The starting design was an antibody Fv directed at an acyl carrier protein from Nonomuraea, which it met mainly through CDR-H2, CDR-H3 and CDR-L3. All structures were generated by modelling, and the effects on binding were predicted from them rather than measured. Residues are numbered sequentially along each chain.

Target: MTTATIDTNALRQILTANLGLDEDVLDDSWDTSLAELGVDSIGVLELQTVIEQKYRVALPETAGELSPAEIYDLVANGG

Starting design: VH: DVQLQESGPGLVKPSQSLSLTCSVTGYSITSGDVWSWIRQFPGNKLEWMGYINHNGITSFNPSLKSRFSITRDTSKNQFFLKLNSVTTEDTATYYCTRISRKTEGMDFWGQGTSVTVSS VL: DIQLTQTTSSLSASLGDRVTISCRASQDVSNYLNWYQQKPDGTVKLLIYYASRLHSGVPSRFTASGSGRDYSLAISNLEQEDIATYFCQQVLYRALTFGGGTKLEIK

Co-folded model of the target and the binder:
């Protein structure tokens, strides 16, 4: 097992499969905040846990205000 | 009716592991809601320890530094807490709860189980 | 961690009174704030979710309001069954946190 390096497909699968976002909505809204995409606070907690486990990056307490693009950048840059 | 019941030892020695079971009836732990452990210290302070969701993904209180794990057995409709290397500061009443995705509130709680860590 | 402060740890009131319990968060929790009732026997019930929404089966004499960092729970027409400790709880970010509790006694 390699230490994971995030790519956009991996993040997309987390957002769709784990958090339940619609693939079509996500594809058109990569720069829209998770809160505006309808991710509830429990979904944000789930995201934080998955990202920390897979990529060893701690997302901020306000991760729900971030877009998928901003989350990708945080994880790709190590935090 | 959804019911949660904690079970496990009431007395644990320091440095041992604490293992607790939450048995759930009336609702499947795979049905979309979230299953959580809470403890209440002497003096009434409540501390959220973590949860396991309907897919088996866990989230935990970062301040607890991975001293514990939350797992489940979907065939028995149970989820578990294991807390390693306990000290007297882990003496508390332990509750299991359901977090409803509809309300984001803990809408069902077990009765609580008292755990004392003592020599 | 987001701290929730309930500055009143204990209060005493008479049957039929109205009481208000306050909860202040260390940061904006955007209405992701719940209220719980813990009876003396240890049983816990959800009263209010999302700052002001009454949970199913909870009497309408329980109301709640607030926004940002400041939230309150009000109990009207106090009854004997309202003897309990009341906790606020935020669910916006991981380390879900609770207030210190406010114990209500009826005298």

The Fv sat along the target's helical stretch from Ser41 to Val50. In CDR-H2, heavy Tyr51 hydrogen-bonded to the backbone of target Ile42 and Glu46, heavy Asn53 to Glu46, and heavy Ser59 to target Thr49. In CDR-H3, heavy Ile99, Arg101 and Glu104 gathered around target Ile42, with Arg101 forming salt bridges to target Asp40 and Glu46. In CDR-L3, the backbone of light Val91 hydrogen-bonded to target Ser41, light Arg94 and Leu96 lay against target Leu45, and light Tyr93 reached the target loop at Glu61.

The first variant combined heavy Glu104Ala with light Leu96Phe, and the modelled interaction became weaker. Heavy Glu104 had rested against target Asp40 and Ile42 and hydrogen-bonded to Ser41, although its negative charge lay close to that of Asp40. Alanine would remove the repulsion along with the useful contacts, while phenylalanine would add bulk beside target Leu45. No reliable pose emerged to distinguish these effects.

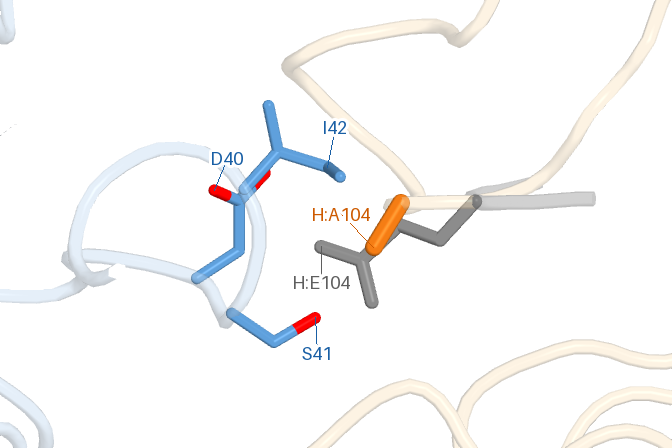
Heavy Glu104Ala beside target Asp40, Ser41 and Ile42, with the old side chain gray, the new one orange and the target residues blue. Only one of the repeated predictions is pictured each time, with dashes for its possible hydrogen bonds; some don't hold up in repeat predictions, and the text doesn't count them.

Light Leu92Ser with light Arg94Ser, both in CDR-L3, weakened the modelled interaction. Leu92 had only grazed target Ser41, whereas Arg94 had contacted target Leu45, hydrogen-bonded to Thr49 and formed a salt bridge with Glu52. A short, neutral serine probably could not replace those interactions, but the variant's placement was uncertain and neither change was tested alone.

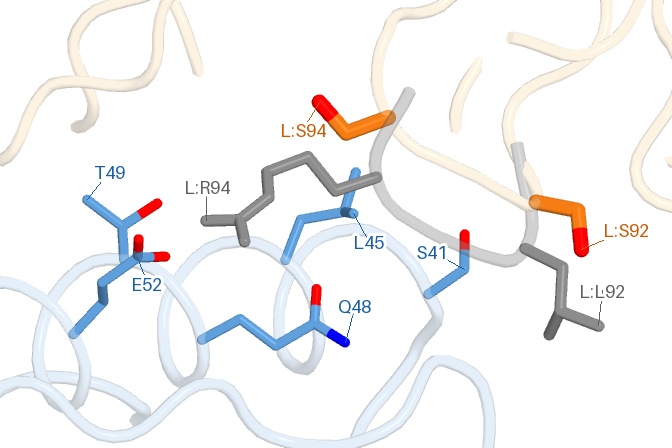
Light Leu92Ser and Arg94Ser with target Ser41, Leu45, Gln48, Thr49 and Glu52.

Light Arg94Lys alone gave a weaker modelled interaction than the starting design. Lysine kept the positive charge but lacked the broad guanidinium group, which may have helped arginine engage target Thr49 and Glu52 together in this version of the loop. Without a dependable pose, that explanation remained tentative.

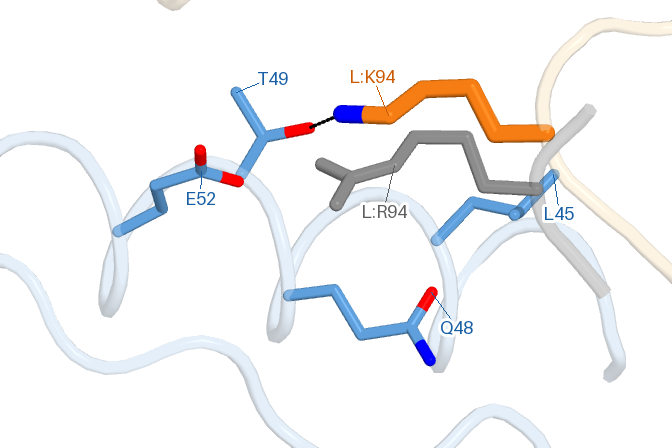
Light Arg94Lys near target Leu45, Gln48, Thr49 and Glu52.

With heavy Glu104Ile and light Tyr32His, the modelled interaction grew stronger, and this variant became the running best. Heavy Ile104 gave up the hydrogen bonds to target Ser41 but stayed against Asp40 and Ile42, no longer placing an acid beside an acid. Light His32, in CDR-L1, only brushed target Ser41, where tyrosine had made fuller contact. Nearby, heavy Tyr51 gained packing on target Ile42 and lost its bond to the Glu46 backbone, while heavy Ile99 and Ser59 lost packing contacts. Relief of charge repulsion with retained bulk was a plausible cause of the gain, although the two changes were not separated.

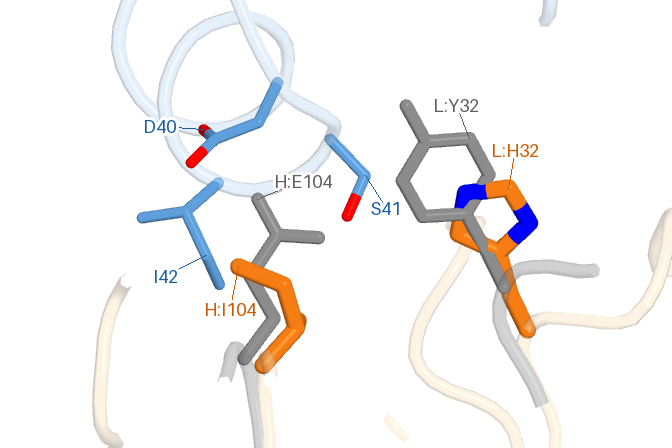
Heavy Glu104Ile and light Tyr32His with target Asp40, Ser41 and Ile42.

Pairing heavy Asn53His with light Tyr93Asn made the modelled interaction much weaker than that of the running best. Heavy Asn53 had supplied a compact hydrogen-bonding partner for target Glu46, and the ring of light Tyr93 had lain against target Glu61. Altered bonding geometry or lost aromatic surface could have been responsible, but the complex could not be modelled with confidence.

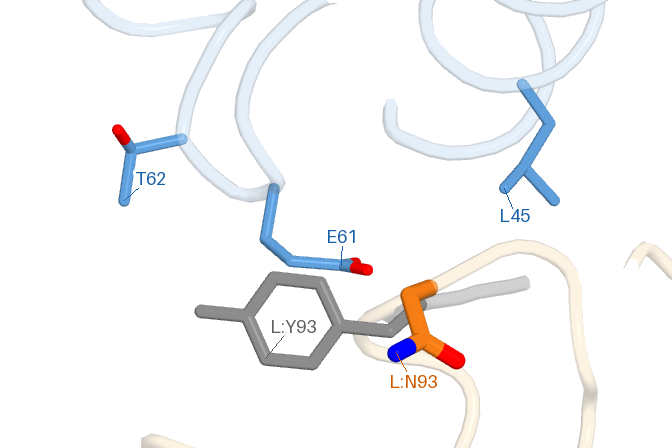
Light Tyr93Asn, laid onto the earlier design's pose, near target Leu45, Glu61 and Thr62.

The modelled interaction weakened with heavy Asn53Tyr and light Arg94Val, and the binder shifted on the target. Heavy Tyr53 still hydrogen-bonded to target Glu46 and now touched Leu45. Light Val94 met target Glu61, abandoning arginine's contacts with Leu45, Thr49 and Glu52. Heavy Val34 gained packing and heavy Asn55 a hydrogen bond, while heavy Tyr51 and Ser59 lost their hydrogen bonds. The new arrangement apparently did not make up for what it displaced.

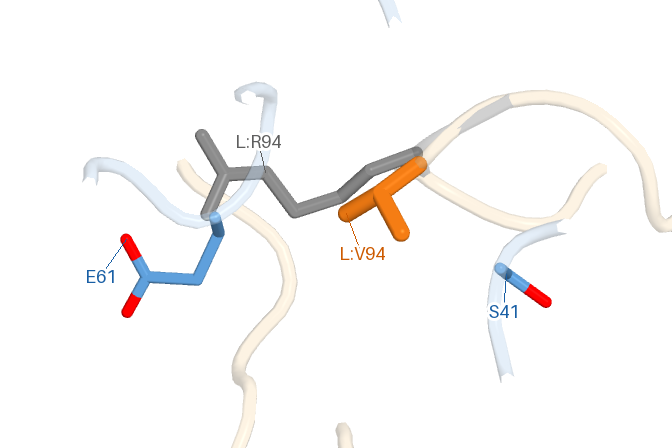
Light Arg94Val with target Ser41 and Glu61, the old binder laid onto the new pose.

Heavy Ile57Val, in CDR-H2, left the modelled interaction essentially unchanged and was not carried forward. Isoleucine had touched target Asn18, whereas the shorter valine made no consistent contact, and light Arg94 lost its hydrogen bond to target Thr49. Neither contact seemed to contribute much in this design.

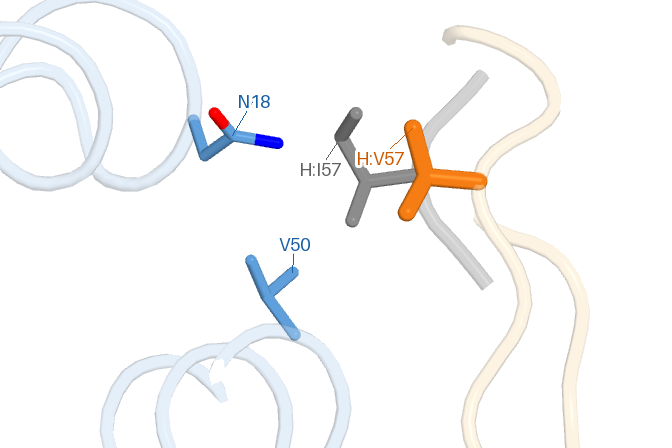
Heavy Ile57Val beside target Asn18 and Val50.

After heavy Arg101Leu, the modelled interaction was far weaker. Arginine had paired its charge with target Asp40 while lying against Ile42. Leucine could offer nonpolar surface but no salt bridge, which suggested that this acidic patch favored a positive partner. The variant had no well-defined pose in which to check this.

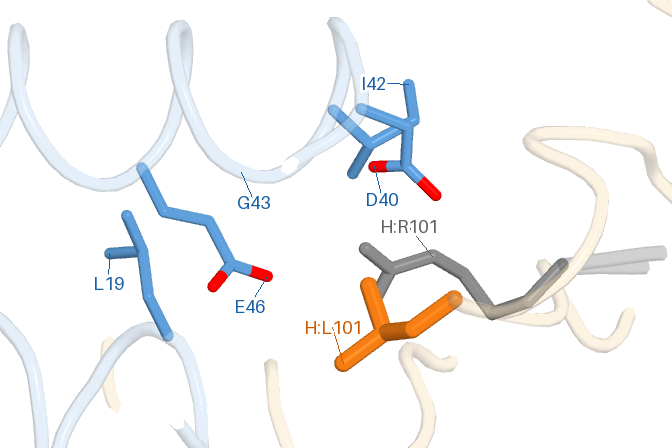
Heavy Arg101Leu among target Leu19, Asp40, Ile42, Gly43 and Glu46.

Heavy Ser59Arg greatly weakened the modelled interaction. The small serine had hydrogen-bonded to target Thr49 on the face of the helix. A long, charged side chain may have been difficult to accommodate there, although the binder's position was too uncertain to show a clash.

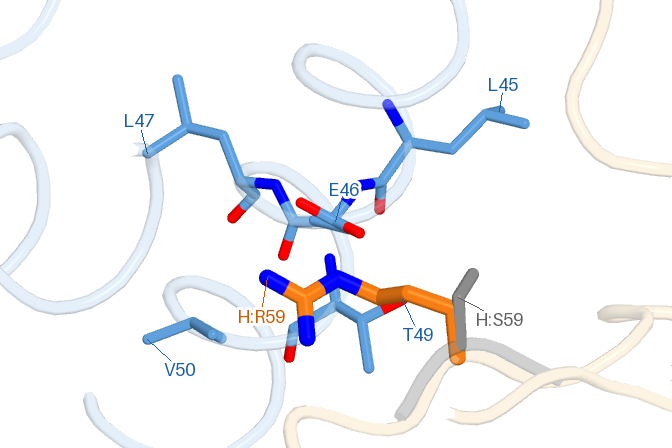
Heavy Ser59Arg, laid onto the earlier design's pose, near target Leu45, Glu46, Thr49 and Val50.

A variant carrying heavy Ser59Thr and heavy Arg101Gln also had a much weaker modelled interaction, with no reliable pose. Threonine kept a hydroxyl for target Thr49 but added a methyl group, and glutamine remained polar but could not form a salt bridge with target Asp40. The result was consistent with a need for charge at heavy position 101, though threonine may have contributed.

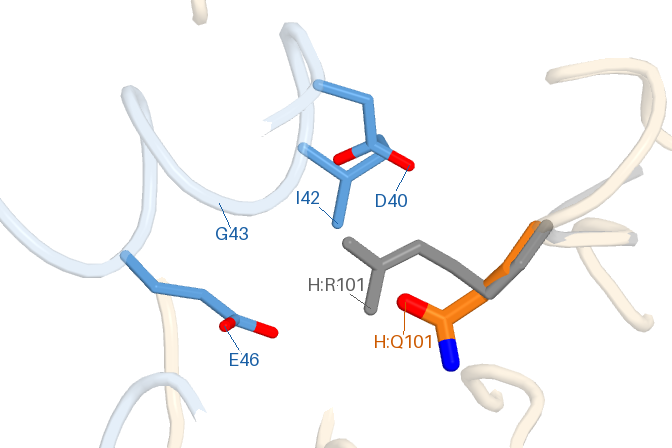
Heavy Arg101Gln, laid onto the earlier design's pose, with target Asp40, Ile42, Gly43 and Glu46.

Heavy Ile57His left the modelled interaction far weaker. Losing isoleucine's contact with target Asn18 was unlikely to be the whole reason, since valine had lost it at no evident cost. The wider, more polar ring may instead have fitted poorly, but no trustworthy placement was obtained.

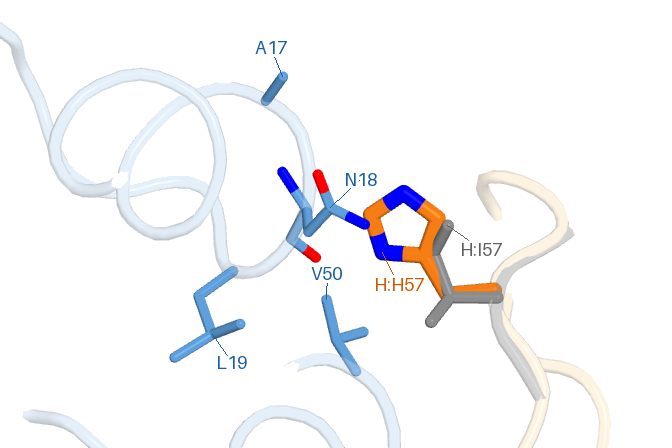
Heavy Ile57His, laid onto the earlier design's pose, beside target Ala17, Asn18, Leu19 and Val50.

Heavy Tyr51Phe made the modelled interaction much stronger and was incorporated into the running best. Removing the hydroxyl eliminated a hydrogen bond to the backbone of target Ile42, yet the ring kept its packing on Ile42 and Glu46 and added Leu45. Heavy Ile99 regained contact with target Ile42, and light Arg94 exchanged its hydrogen bond to target Thr49 for a backbone bond to Glu61. Because helical backbone groups are largely bonded to one another already, the hydroxyl may have gained little in return for being buried, and a plain ring could probably settle better against the nonpolar side chains.

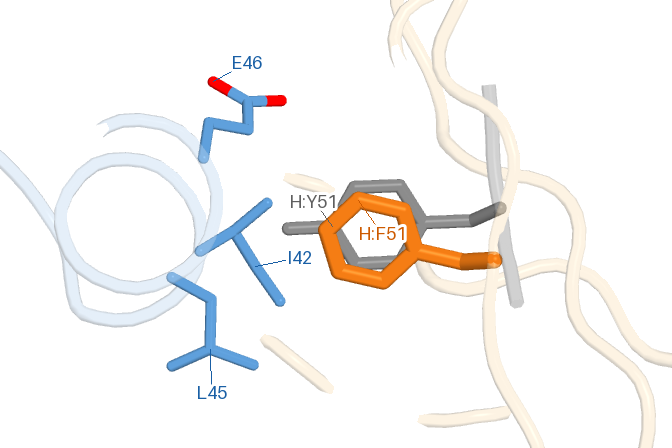
Heavy Tyr51Phe against target Ile42, Leu45 and Glu46.

Light Arg94Lys together with light Ala95Pro strengthened the modelled interaction, and both changes were kept. Light Lys94 retained contact with target Leu45 but lost arginine's contacts with Gln48, Glu52 and Glu61. Neither alanine nor proline at light position 95 touched the target consistently. The new contacts lay in CDR-H2, where heavy Ile57 extended onto target Glu46 and Thr49, and heavy Ser59 traded its bond to Thr49 for packing on target Leu45, from which light Leu96 withdrew. Since lysine alone had been unfavorable earlier, proline may have constrained CDR-L3 in a way that suited it, although the rest of the design had also changed in between.

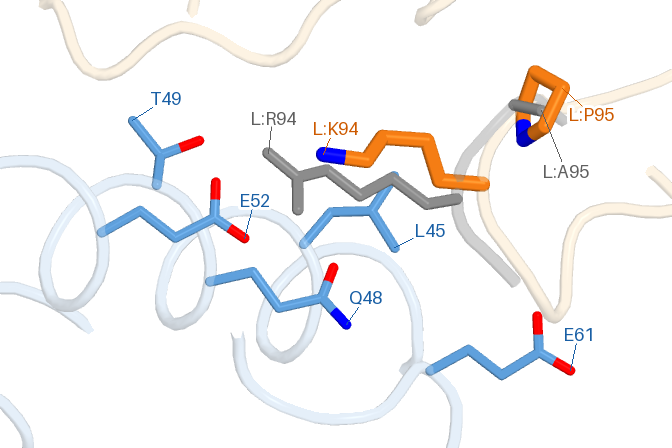
Light Arg94Lys and Ala95Pro with target Leu45, Gln48, Thr49, Glu52 and Glu61.

The modelled interaction became much weaker with heavy Phe51Ala, and the pose was unresolved. A methyl group could hardly span target Ile42, Leu45 and Glu46 as the ring had. Read alongside the tyrosine result, this suggested that the site favored a large, nonpolar side chain.

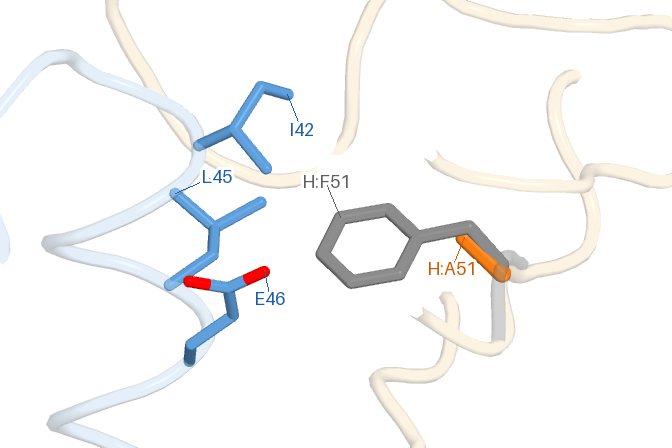
Heavy Phe51Ala, laid onto the earlier design's pose, with target Ile42, Leu45 and Glu46.

Combining heavy Ile57Pro with light Leu96Lys sharply weakened the modelled interaction. In the running best, heavy Ile57 contacted target Asn18, Glu46, Thr49 and Val50, while light Leu96 only skimmed target Leu45. Proline may have distorted CDR-H2, and lysine would have brought a charge near a nonpolar surface. The variant could not be placed reliably, so both explanations stayed open.

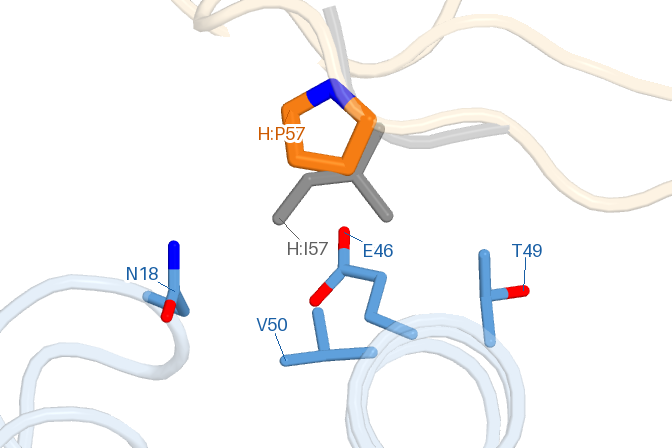
Heavy Ile57Pro, laid onto the earlier design's pose, near target Asn18, Glu46, Thr49 and Val50.

Heavy Thr58His with light Val91Asn produced a weaker modelled interaction. Both positions bonded through their backbones, heavy 58 in CDR-H2 to target Thr49 and light 91 to target Ser41, and both bonds survived the new side chains. Only the contact between heavy Ser59 and target Leu45 disappeared, so the contacts explained little of the decline.

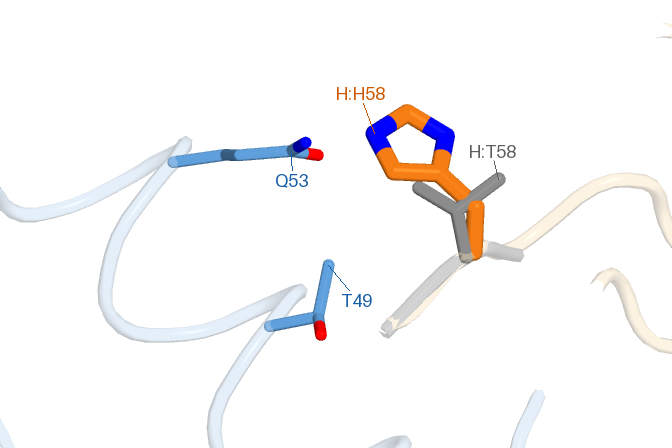
Heavy Thr58His beside target Thr49 and Gln53.

When heavy Ile57Phe was paired with light Leu92Ile, the modelled interaction was far weaker. Heavy Phe57 stayed against target Glu46, Thr49 and Val50 but lost Asn18, and light Ile92 made fuller contact with target Ser41. Heavy Ser59 and light Lys94 gained hydrogen bonds to target Thr49. However, heavy Thr58 lost its backbone bond to that residue, and heavy Asn53 and Ser59 lost packing on target Glu46 and Leu45, respectively. The larger ring may have unsettled CDR-H2, though its effect was not isolated.

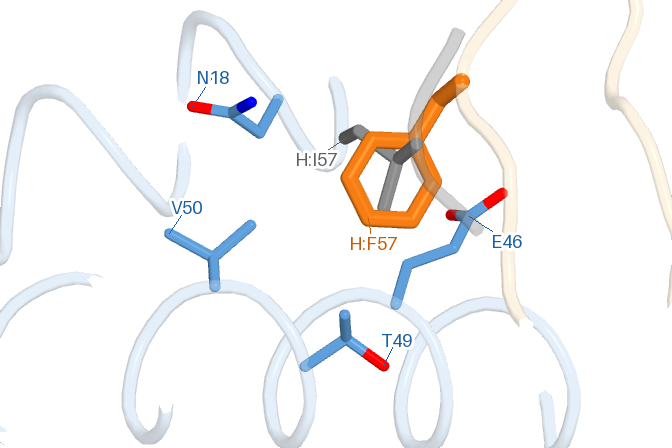
Heavy Ile57Phe with target Asn18, Glu46, Thr49 and Val50.

Heavy Phe51Tyr, which restored the starting residue, made the modelled interaction much weaker. Tyrosine made only glancing contact with target Ile42, Leu45 and Glu46. Heavy Ile57 also came away from target Glu46 and Thr49, and heavy Thr58 lost its backbone bond to Thr49. This supported the inference that the hydroxyl kept CDR-H2 from seating closely on the helix.

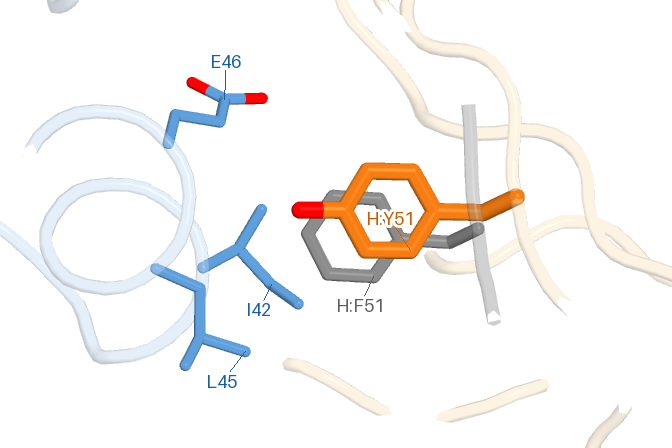
Heavy Phe51Tyr against target Ile42, Leu45 and Glu46.

The best design overall carried heavy Tyr51Phe and Glu104Ile with light Tyr32His, Arg94Lys and Ala95Pro. Its modelled interaction was much stronger than that of the starting design, and its interface was predicted with confidence.

Final design: VH: DVQLQESGPGLVKPSQSLSLTCSVTGYSITSGDVWSWIRQFPGNKLEWMGFINHNGITSFNPSLKSRFSITRDTSKNQFFLKLNSVTTEDTATYYCTRISRKTIGMDFWGQGTSVTVSS VL: DIQLTQTTSSLSASLGDRVTISCRASQDVSNHLNWYQQKPDGTVKLLIYYASRLHSGVPSRFTASGSGRDYSLAISNLEQEDIATYFCQQVLYKPLTFGGGTKLEIK

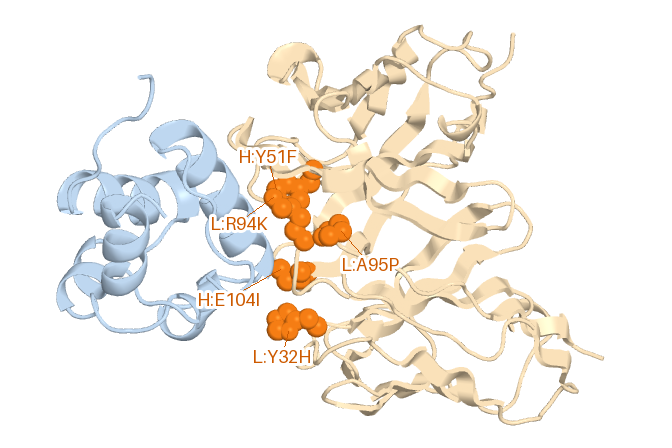
The whole final complex, with the target pale blue, the binder pale orange and the side chains that differ from the start as orange spheres.

Taken together, the predictions favored close nonpolar packing around target Ile42 and Leu45, with polar partners for the neighboring acids. The clearest preferences were for phenylalanine at heavy 51, lying across the helix, and arginine at heavy 101, pairing with target Asp40 and Glu46. Heavy 57 suited a branched aliphatic residue and heavy 59 a small one. Evidence from paired changes also favored isoleucine at heavy 104 alongside histidine at light 32, asparagine at heavy 53 facing target Glu46, and tyrosine at light 93 against target Glu61 and Thr62. Lysine at light 94 was favored only in the company of light Pro95. Heavy Ile99 and the backbones of heavy Thr58 and light Val91 completed the interface.

The predictions disfavored adding a hydroxyl or removing the ring at heavy 51, neutralizing heavy 101, and placing a ring at heavy 57 or a long, charged side chain at heavy 59. They also gave no reason to pursue hydrogen bonds for their own sake, since each step that strengthened the modelled interaction surrendered hydrogen bonding somewhere while gaining a packing contact on the target helix.